User: My target is a DUF4365 domain-containing protein from Cystobacterineae, possibly just one domain of it.

Target: MQLNDRKEQFSIAYVHAVASAAGVITSPMNHVDRLSVDIKLTGMPPAYPRCPEVNVQLKCTSNFELDEHDFGFPLPIKNYDDLRDDNLSVPRILIVLLVPKNIQDWLDIDESRMLARNCAYWHSLRGELPTTNKETVTVRVPRKNVTVHRLKQRA

Starting minibinder: MSLRERLEALIDEFVEENPNYSYDSMDAILLIHIAFNMDGSIDDADDDELEELIEFVKDYMEDYKK

Computed backbone of the complex, before any changes:
């Protein structure tokens, strides 16, 4: 399996784990001509009684530079135009998983815990302006939109 | 007014003022924040988590106006 295929599969597994812990089902969007959608997230009852759905374009990169509040991600124009559409009944978001350059550092497991490096970040491009760029547009992904599993403090 | 009532009122305001949004769209946007930034569900959210959701919706409303 090529490195880019491994990144894709790892990012799907990462989001699946985070979503599952939150009571959210992930579904693959296979072979449907759904522009720029890799997976669907569905909230399940009782926590989500109306079964809300989000369509996700999923990206994974080991080439990134974090700024204080955000980072840049070069997004293909097709994905950008599909994600910025503001007339959709089911929202579309971008999720970018940042991973170490060395595959050996992606996953660290022993009997007590599983550690996946580093973090995924989500971003909505809904309503963004069109671009004249030819191949990619660099979007600024807010670091505050980090996907974290936060344990509640006990009193 | 409870924090839950404040959140619902804010969502009502946003949906009423923005015809491209629906309650289903707002549920989906809340799902993103709850699933990725909280431990649990909206039904189990404590006051700190509800404050975060209110601020998240306010931030989203600000970004949409741009």
């Amino acid at each position: 399996m090529q490195l880019n295929d491994r990144k894709e599969q790892f990012s799907i597994a990462y989001v699946h784990a985070v979503a599952s812990a939150a009571g959210v089902i992930t579904s693959p969007m296979n072979h449907v001509d759904r522009l720029s959608v890799d997976i669907k997230l569905t909230g399940m009852p009782p926590a989500y009684p109306r079964c809300p759905e989000v369509n996700v374009q999923l990206k994974c990169t080991s080439n990134f530079e974090l700024d204080e509040h955000d980072f840049g991600f070069p997004l293909p124009i097709k994905n950008y135009d599909d994600l910025r559409d503001d007339n959709l009944s089911v929202p579309r978001i971008l999720i970018v998983l940042l991973v170490p350059k060395n595959i050996q550092d992606w996953l660290d497991i022993d009997e007590s815990r599983m550690l996946a490096r580093n973090c995924a970040y989500w971003h909505s491009l809904r309503g963004e302006l069109p671009t004249t760029n030819k191949e990619t547009v660099t979007v600024r992904v807010p670091r505050k939109n980090v996907t974290v599993h936060r344990l509640k403090q006990r009193a | 007014m409870s924090l839950r009532e404040r959140l619902e009122a804010l969502i009502d305001e946003f949906v009423e003022e923005n015809p491209n949004y629906s309650y289903d769209s707002m549920d989906a946007i809340l799902l993103i924040h709850i699933a990725f930034n909280m431990d649990g569900s909206i039904d189990d959210a404590d006051d700190d988590e509800l404050e975060e959701l209110i601020e998240f919706v306010k931030d989203y409303m600000e970004d949409y106006k741009k």

How does the binder sit?

Advisor: Mostly through its second helix. Binder L31 lies against target G43, Y48 and P52, while I32 and F36 cover a hydrophobic patch that includes target I93, I95 and W122. Binder D27 forms a salt bridge with target R50, and the loop after the helix meets target R150, L151 and K152. Every structure here, and every verdict on whether binding rises, falls or holds, is computed rather than measured.

User: Tag the L31→M variant: better, worse or tie?

Advisor: Far better, as predicted, so it becomes the current lead. Methionine keeps target Y48 and P52, gives up G43, and reaches V24, L41 and V54. Its longer, flexible chain probably fills hydrophobic space that branched leucine cannot reach.

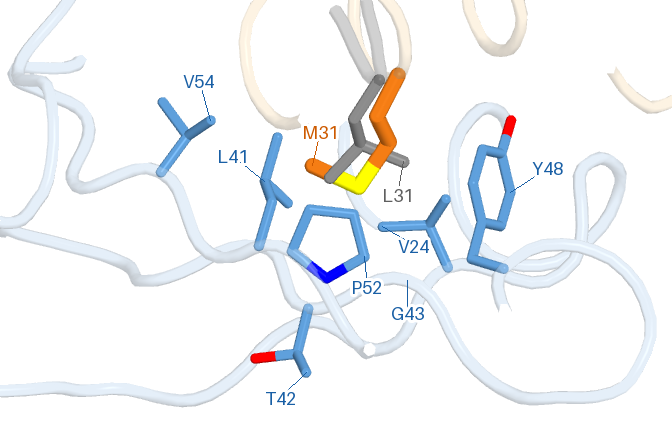
Binder L31→M, with the old side chain gray, the new one orange and target residues blue, including V24, L41, Y48, P52 and V54. Only one of the repeated predictions is pictured each time, with dashes for its possible hydrogen bonds; the text counts only contacts that most of the models share.

User: Quick question: does adding D27→W + A28→G improve binding?

Advisor: Yes, predicted binding goes up, and both mutations join the current lead. Position 27 trades its salt bridge to target R50 for a ring against Y48 and P52. Glycine leaves target P91, which binder S25 now touches, and binder Y23 meets R50. A broad ring and a smaller neighbor may seat the helix better, but neither is tested alone.

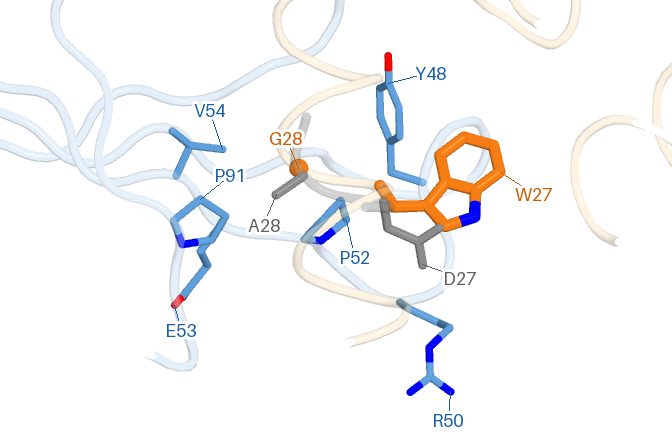
D27→W + A28→G, with target Y48, R50, P52 and P91.

User: Will the target be bound less tightly after W27→Y + F36→Y?

Advisor: Yes, far less tightly in the prediction, so the lead stands. Y27 rests on target R50 and P52, losing Y48. Y36 hydrogen-bonds to the backbone of target V15, but leaves I95 and W122 and loses the backbone bond with V148. Its hydroxyl may pull the ring out of place, though either mutation could be responsible.

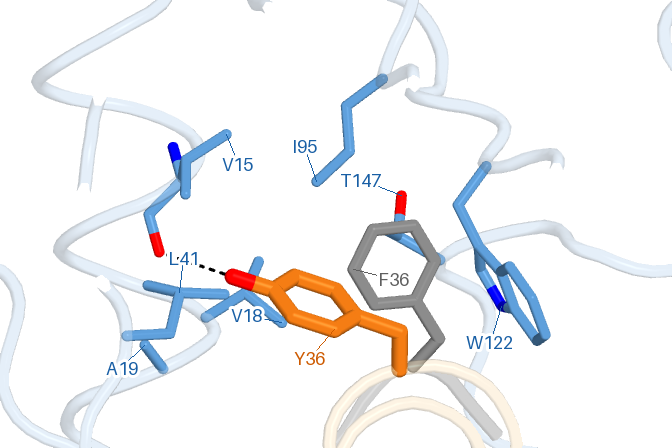
F36→Y, with target V15, V18, L41, I95, W122 and T147.

User: With D39→G + I42→Y, would you expect a stronger or weaker binder?

Advisor: Weaker, by prediction, and neither is kept. Binder D39 lies against target H149 and K152, whereas glycine only grazes H149. Position 42 moves from target A47 to Y48. Losing an acidic side chain near a lysine and loosening the loop are plausible costs.

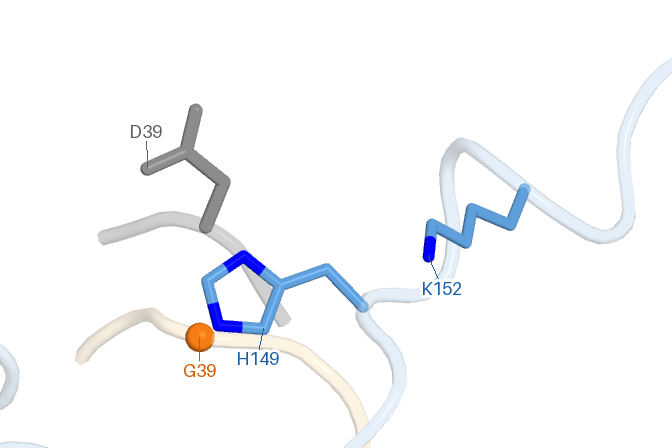
D39→G, with target H149 and K152.

User: Better, worse or tie for D24→H?

Advisor: Predicted far worse. In the current lead, binder D24 forms a salt bridge with target R50. Histidine rests on target P52 instead, and binder W27 loses Y48 and P52. The charge pair may help hold this end of the helix in position.

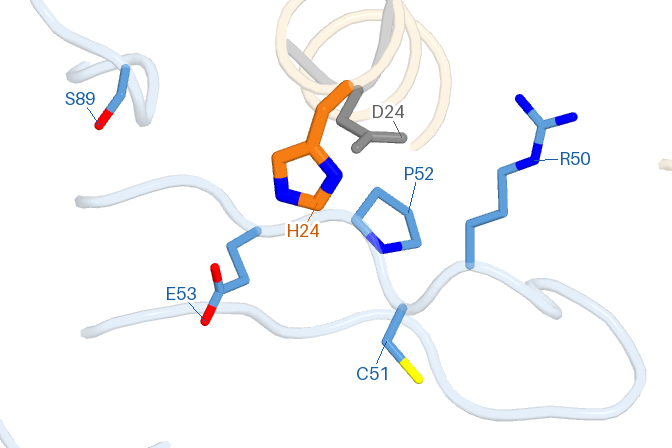
D24→H, with target R50 and P52.

User: Does D24→K + I34→V make it bind better?

Advisor: No, modelled binding is much worse. Lysine makes no lasting contact, and its charge is a poor match for target R50. V34 sits closer to target Y48 and binder E8 pairs with R50, but W27 again loses its partners. This fits a need for the aspartate, although the valine's effect is not separated.

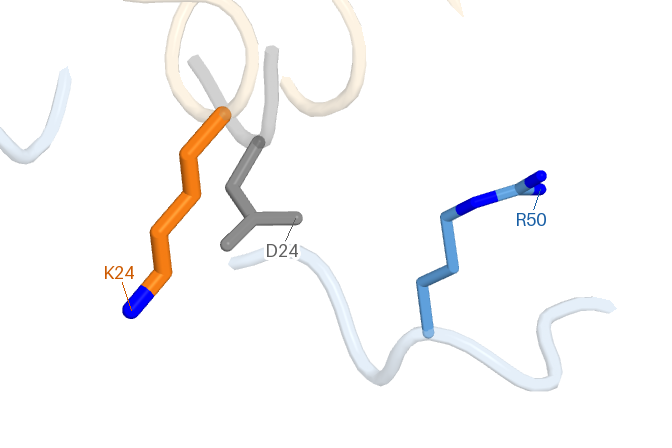
D24→K, with target R50.

User: Is the target held less tightly after I32→R + A35→S?

Advisor: Yes, the prediction is less tightly. Arginine still touches target L41, I93 and W122 but loses V54. Serine, like alanine, only skims target V18 and A22. Both mutations bring polar groups to a greasy surface, where shedding water is probably costly.

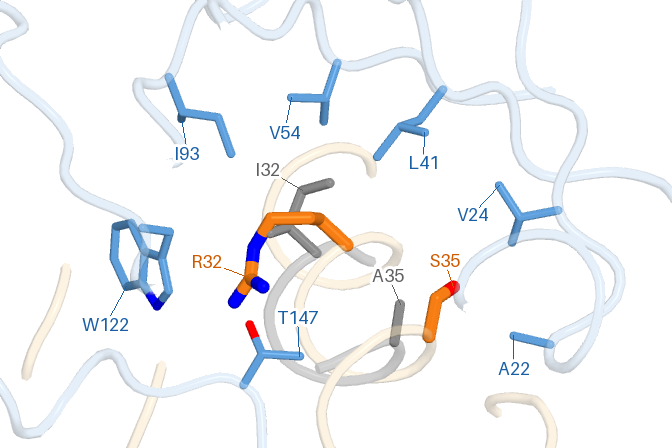
I32→R + A35→S, with target A22, L41, V54, I93 and W122.

User: Would you call S22→F + Y23→K stronger or weaker?

Advisor: Weaker, as computed. Phenylalanine gains contact with target L88 and S89, where serine hardly reaches. But lysine gives up the tyrosine's contact with target R50, and the salt bridge from binder D24 disappears too. Disturbing the residues around R50 may outweigh the added surface.

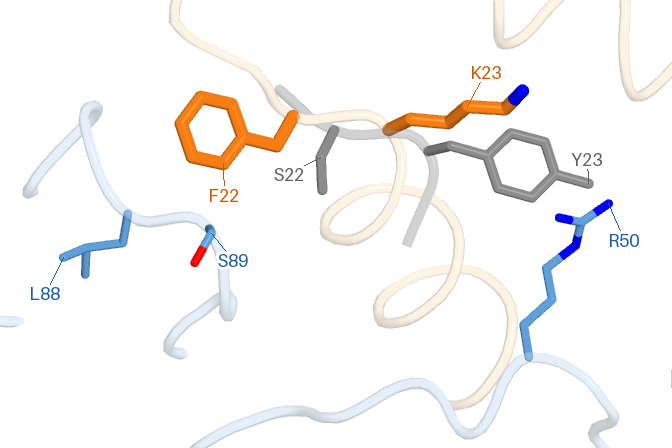
S22→F + Y23→K, with target R50, L88 and S89.

User: How would you tag S22→M + I32→L?

Advisor: Far worse, by prediction. Methionine settles against target S89, while leucine keeps target I93 and W122 but loses L41 and V54. Leucine is about as hydrophobic as isoleucine, so branching may matter at 32, though the methionine could share the blame.

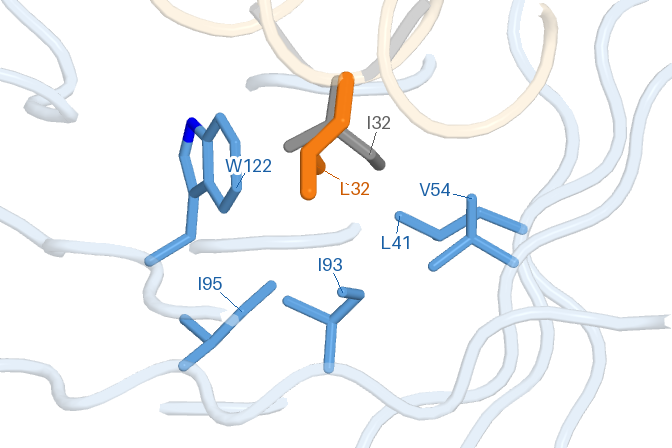
I32→L, with target L41, V54, I93 and W122.

User: Does N20→Q improve binding?

Advisor: No, it is predicted to bind worse. Binder N20 hydrogen-bonds to target N87 and, through its backbone, to R126. Glutamine keeps only the backbone bond, perhaps because the extra methylene misplaces its amide.

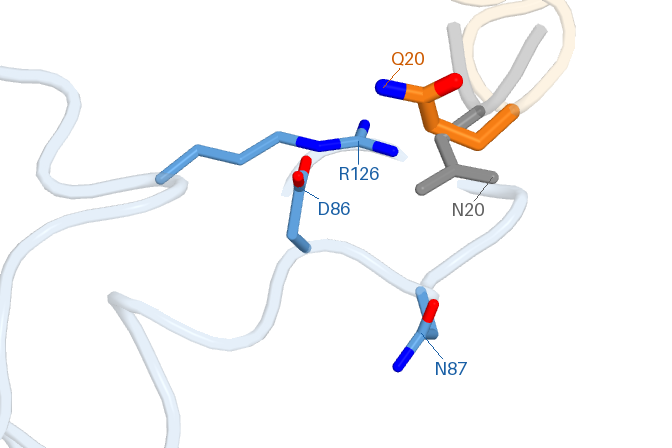
N20→Q, with target N87 and R126.

User: Will F36→Q loosen the hold on the target?

Advisor: Yes, greatly, in the prediction. Glutamine hydrogen-bonds to target W122 and T147, but loses I95, A120, Y121 and the backbone bond with V148. This single mutation suggests that new polar bonds cannot replace a nonpolar ring in that pocket.

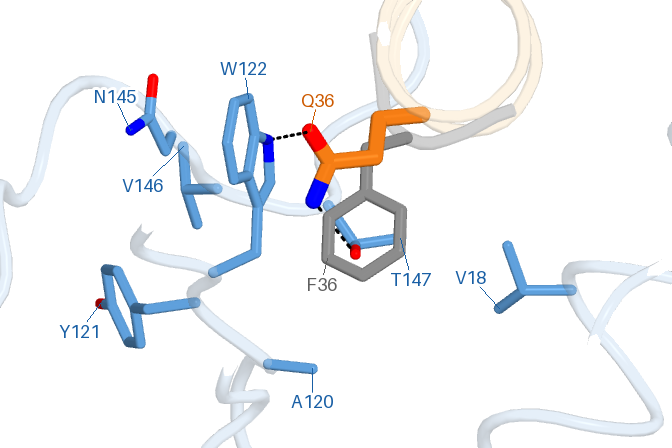
F36→Q, with target A120, Y121, W122 and T147.

User: Stronger or weaker with D24→Q + E52→F?

Advisor: Predicted much weaker. Glutamine replaces the salt bridge to target R50 with a hydrogen bond to the C51 backbone and contact with P52. Binder position 52 shifts from target L151 to R150. Its share is unknown, but once more a variant lacking the charge at 24 fares badly.

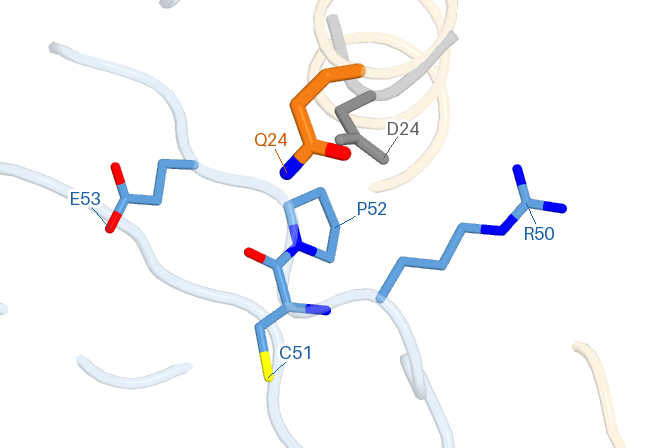
D24→Q, with target R50, C51 and P52.

User: Tag G40→E + Y60→R: better, worse or tie?

Advisor: The prediction is far worse. Position 40 has no settled contact either way. Binder Y60 touches and hydrogen-bonds to target S124, whereas arginine loses that and sits near positively charged target K144. Repulsion is a plausible cause, as is losing a flexible glycine from the loop.

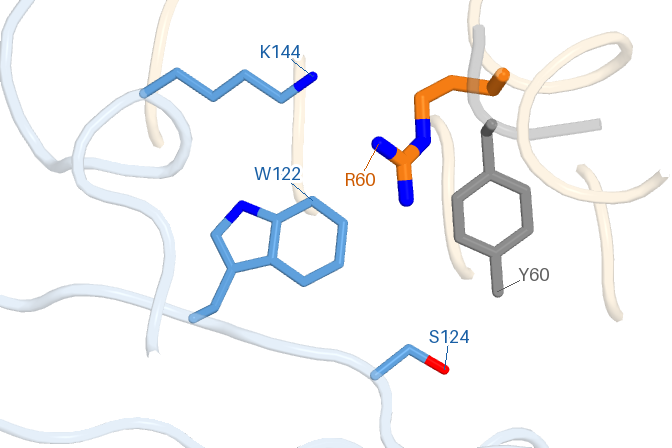
Y60→R, with target S124 and K144.

User: Does F36→H + D43→N bind any better?

Advisor: No, far worse as modelled. Histidine keeps target W122 and the V148 backbone bond but loses I95, A120 and Y121. Position 43 moves its hydrogen bond from the backbone of target A47 to that of P46. A smaller, more polar ring probably underfills the pocket, though the asparagine may contribute.

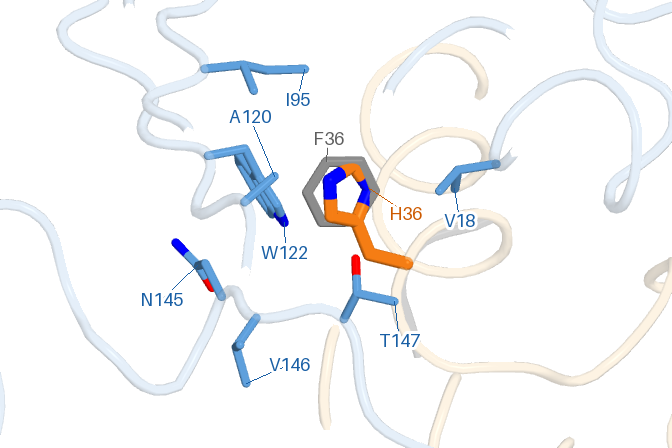
F36→H, with target I95, A120, W122 and T147.

User: Will the target be bound less tightly after N37→I + D39→E?

Advisor: No, more tightly by prediction, and this variant becomes the current lead. Binder N37 hydrogen-bonds to the backbone of target V146 and V148. Isoleucine instead lies against target R150 and L151, with a backbone-to-backbone bond to R150. E39 keeps target H149 and K152. The new nonpolar contact is a likely benefit, but neither mutation is isolated.

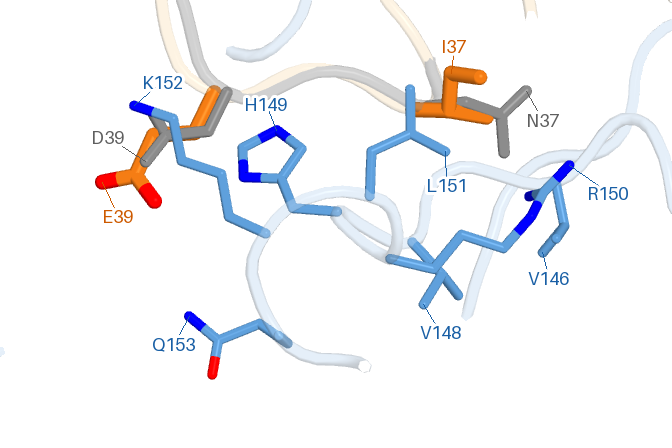
N37→I + D39→E, with target V146, V148, H149, R150, L151 and K152.

User: Would I42→M + K66→W be stronger or weaker?

Advisor: Predicted weaker, so the lead stays. Methionine only brushes target A47, where isoleucine rests firmly. Tryptophan finds no stable partner, while lysine just grazes target L129. These small contact changes explain the drop only in part.

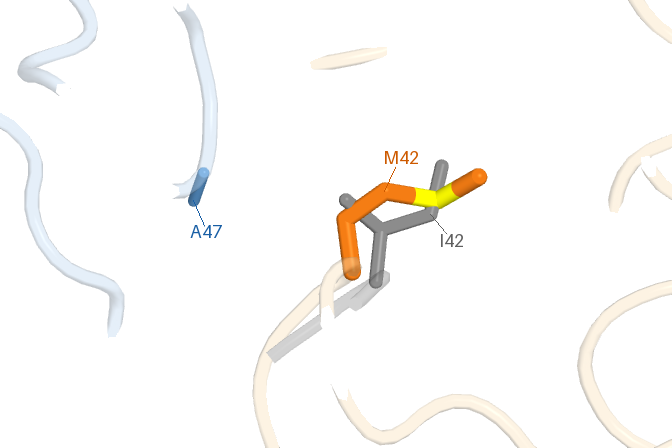
I42→M, with target A47.

User: And your tag for E39→G + I42→Y?

Advisor: Far worse, as computed. Glycine loses target K152 and hardly meets H149, and tyrosine makes only glancing contact with A47. This pair fares poorly on the earlier lead as well, so the loop seems to prefer its existing side chains, though which matters more is unresolved.

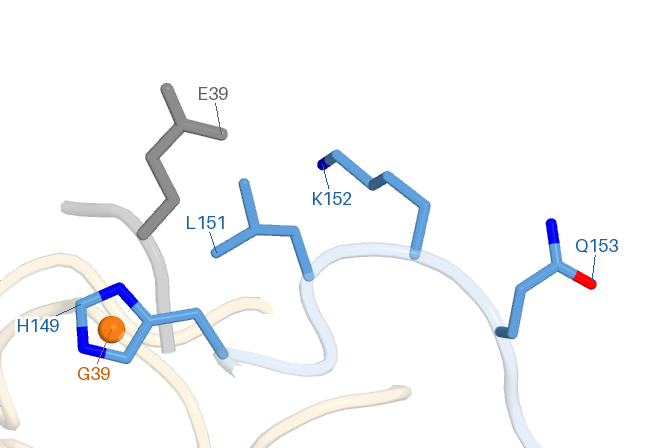
E39→G, with target H149 and K152.

User: Does N20→H + E49→H improve binding?

Advisor: No, predicted binding falls sharply. Position 20 keeps its backbone bond to target R126, and position 49 still touches target L151. The contacts do not explain this result.

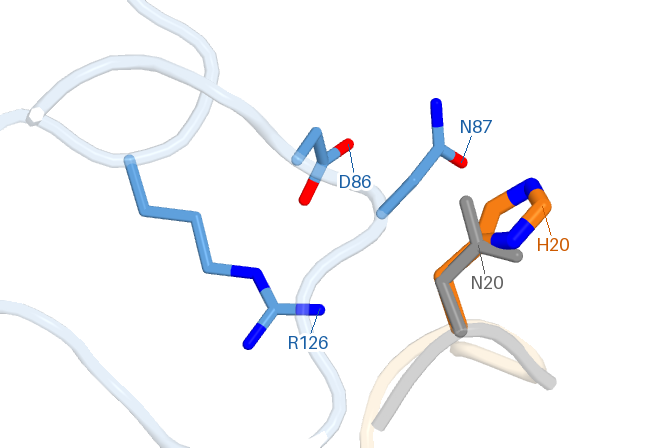
N20→H, with target D86, N87 and R126.

User: Which design is best overall?

Advisor: The one carrying D27→W + A28→G + L31→M + N37→I + D39→E. It is predicted to bind far better than the start, with a confidently modelled interface.

Final sequence: MSLRERLEALIDEFVEENPNYSYDSMWGILMIHIAFIMEGSIDDADDDELEELIEFVKDYMEDYKK

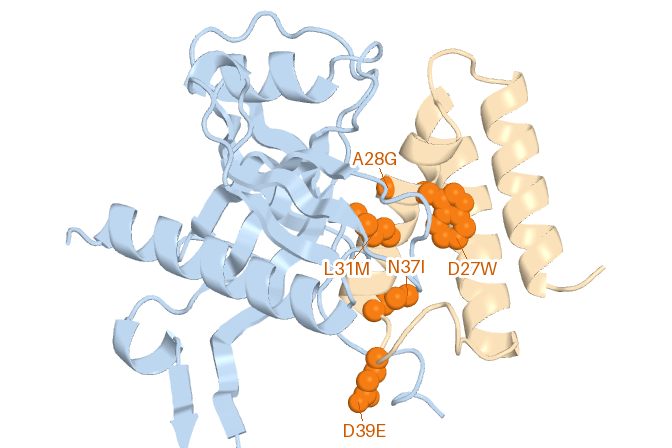
The whole final complex, with the target pale blue, the binder pale orange and side chains that differ from the start as orange spheres.

User: What does this target want from a binder?

Advisor: The predictions favor a closely fitted hydrophobic face on the second helix. That means methionine at 31 reaching target V24, L41 and V54, isoleucine at 32 against L41, V54, I93 and W122, and phenylalanine at 36 between I95, A120 and W122.

At one end, they favor aspartate at 24 paired with target R50, tyrosine at 23 beside it, asparagine at 20, and tryptophan at 27 over target Y48 and P52, together with glycine at 28. At the other, they favor isoleucine at 37 against target R150 and L151, an acidic residue at 39 near K152, and isoleucine at 42 on A47. Several of these preferences rest on paired mutations.

They disfavor polar side chains at 32 or 36, loss of the negative charge at 24, and positive charges near target R50 or K144. Even mild swaps deserve caution, since variants with leucine at 32 or tyrosine at 36 are predicted to bind far worse.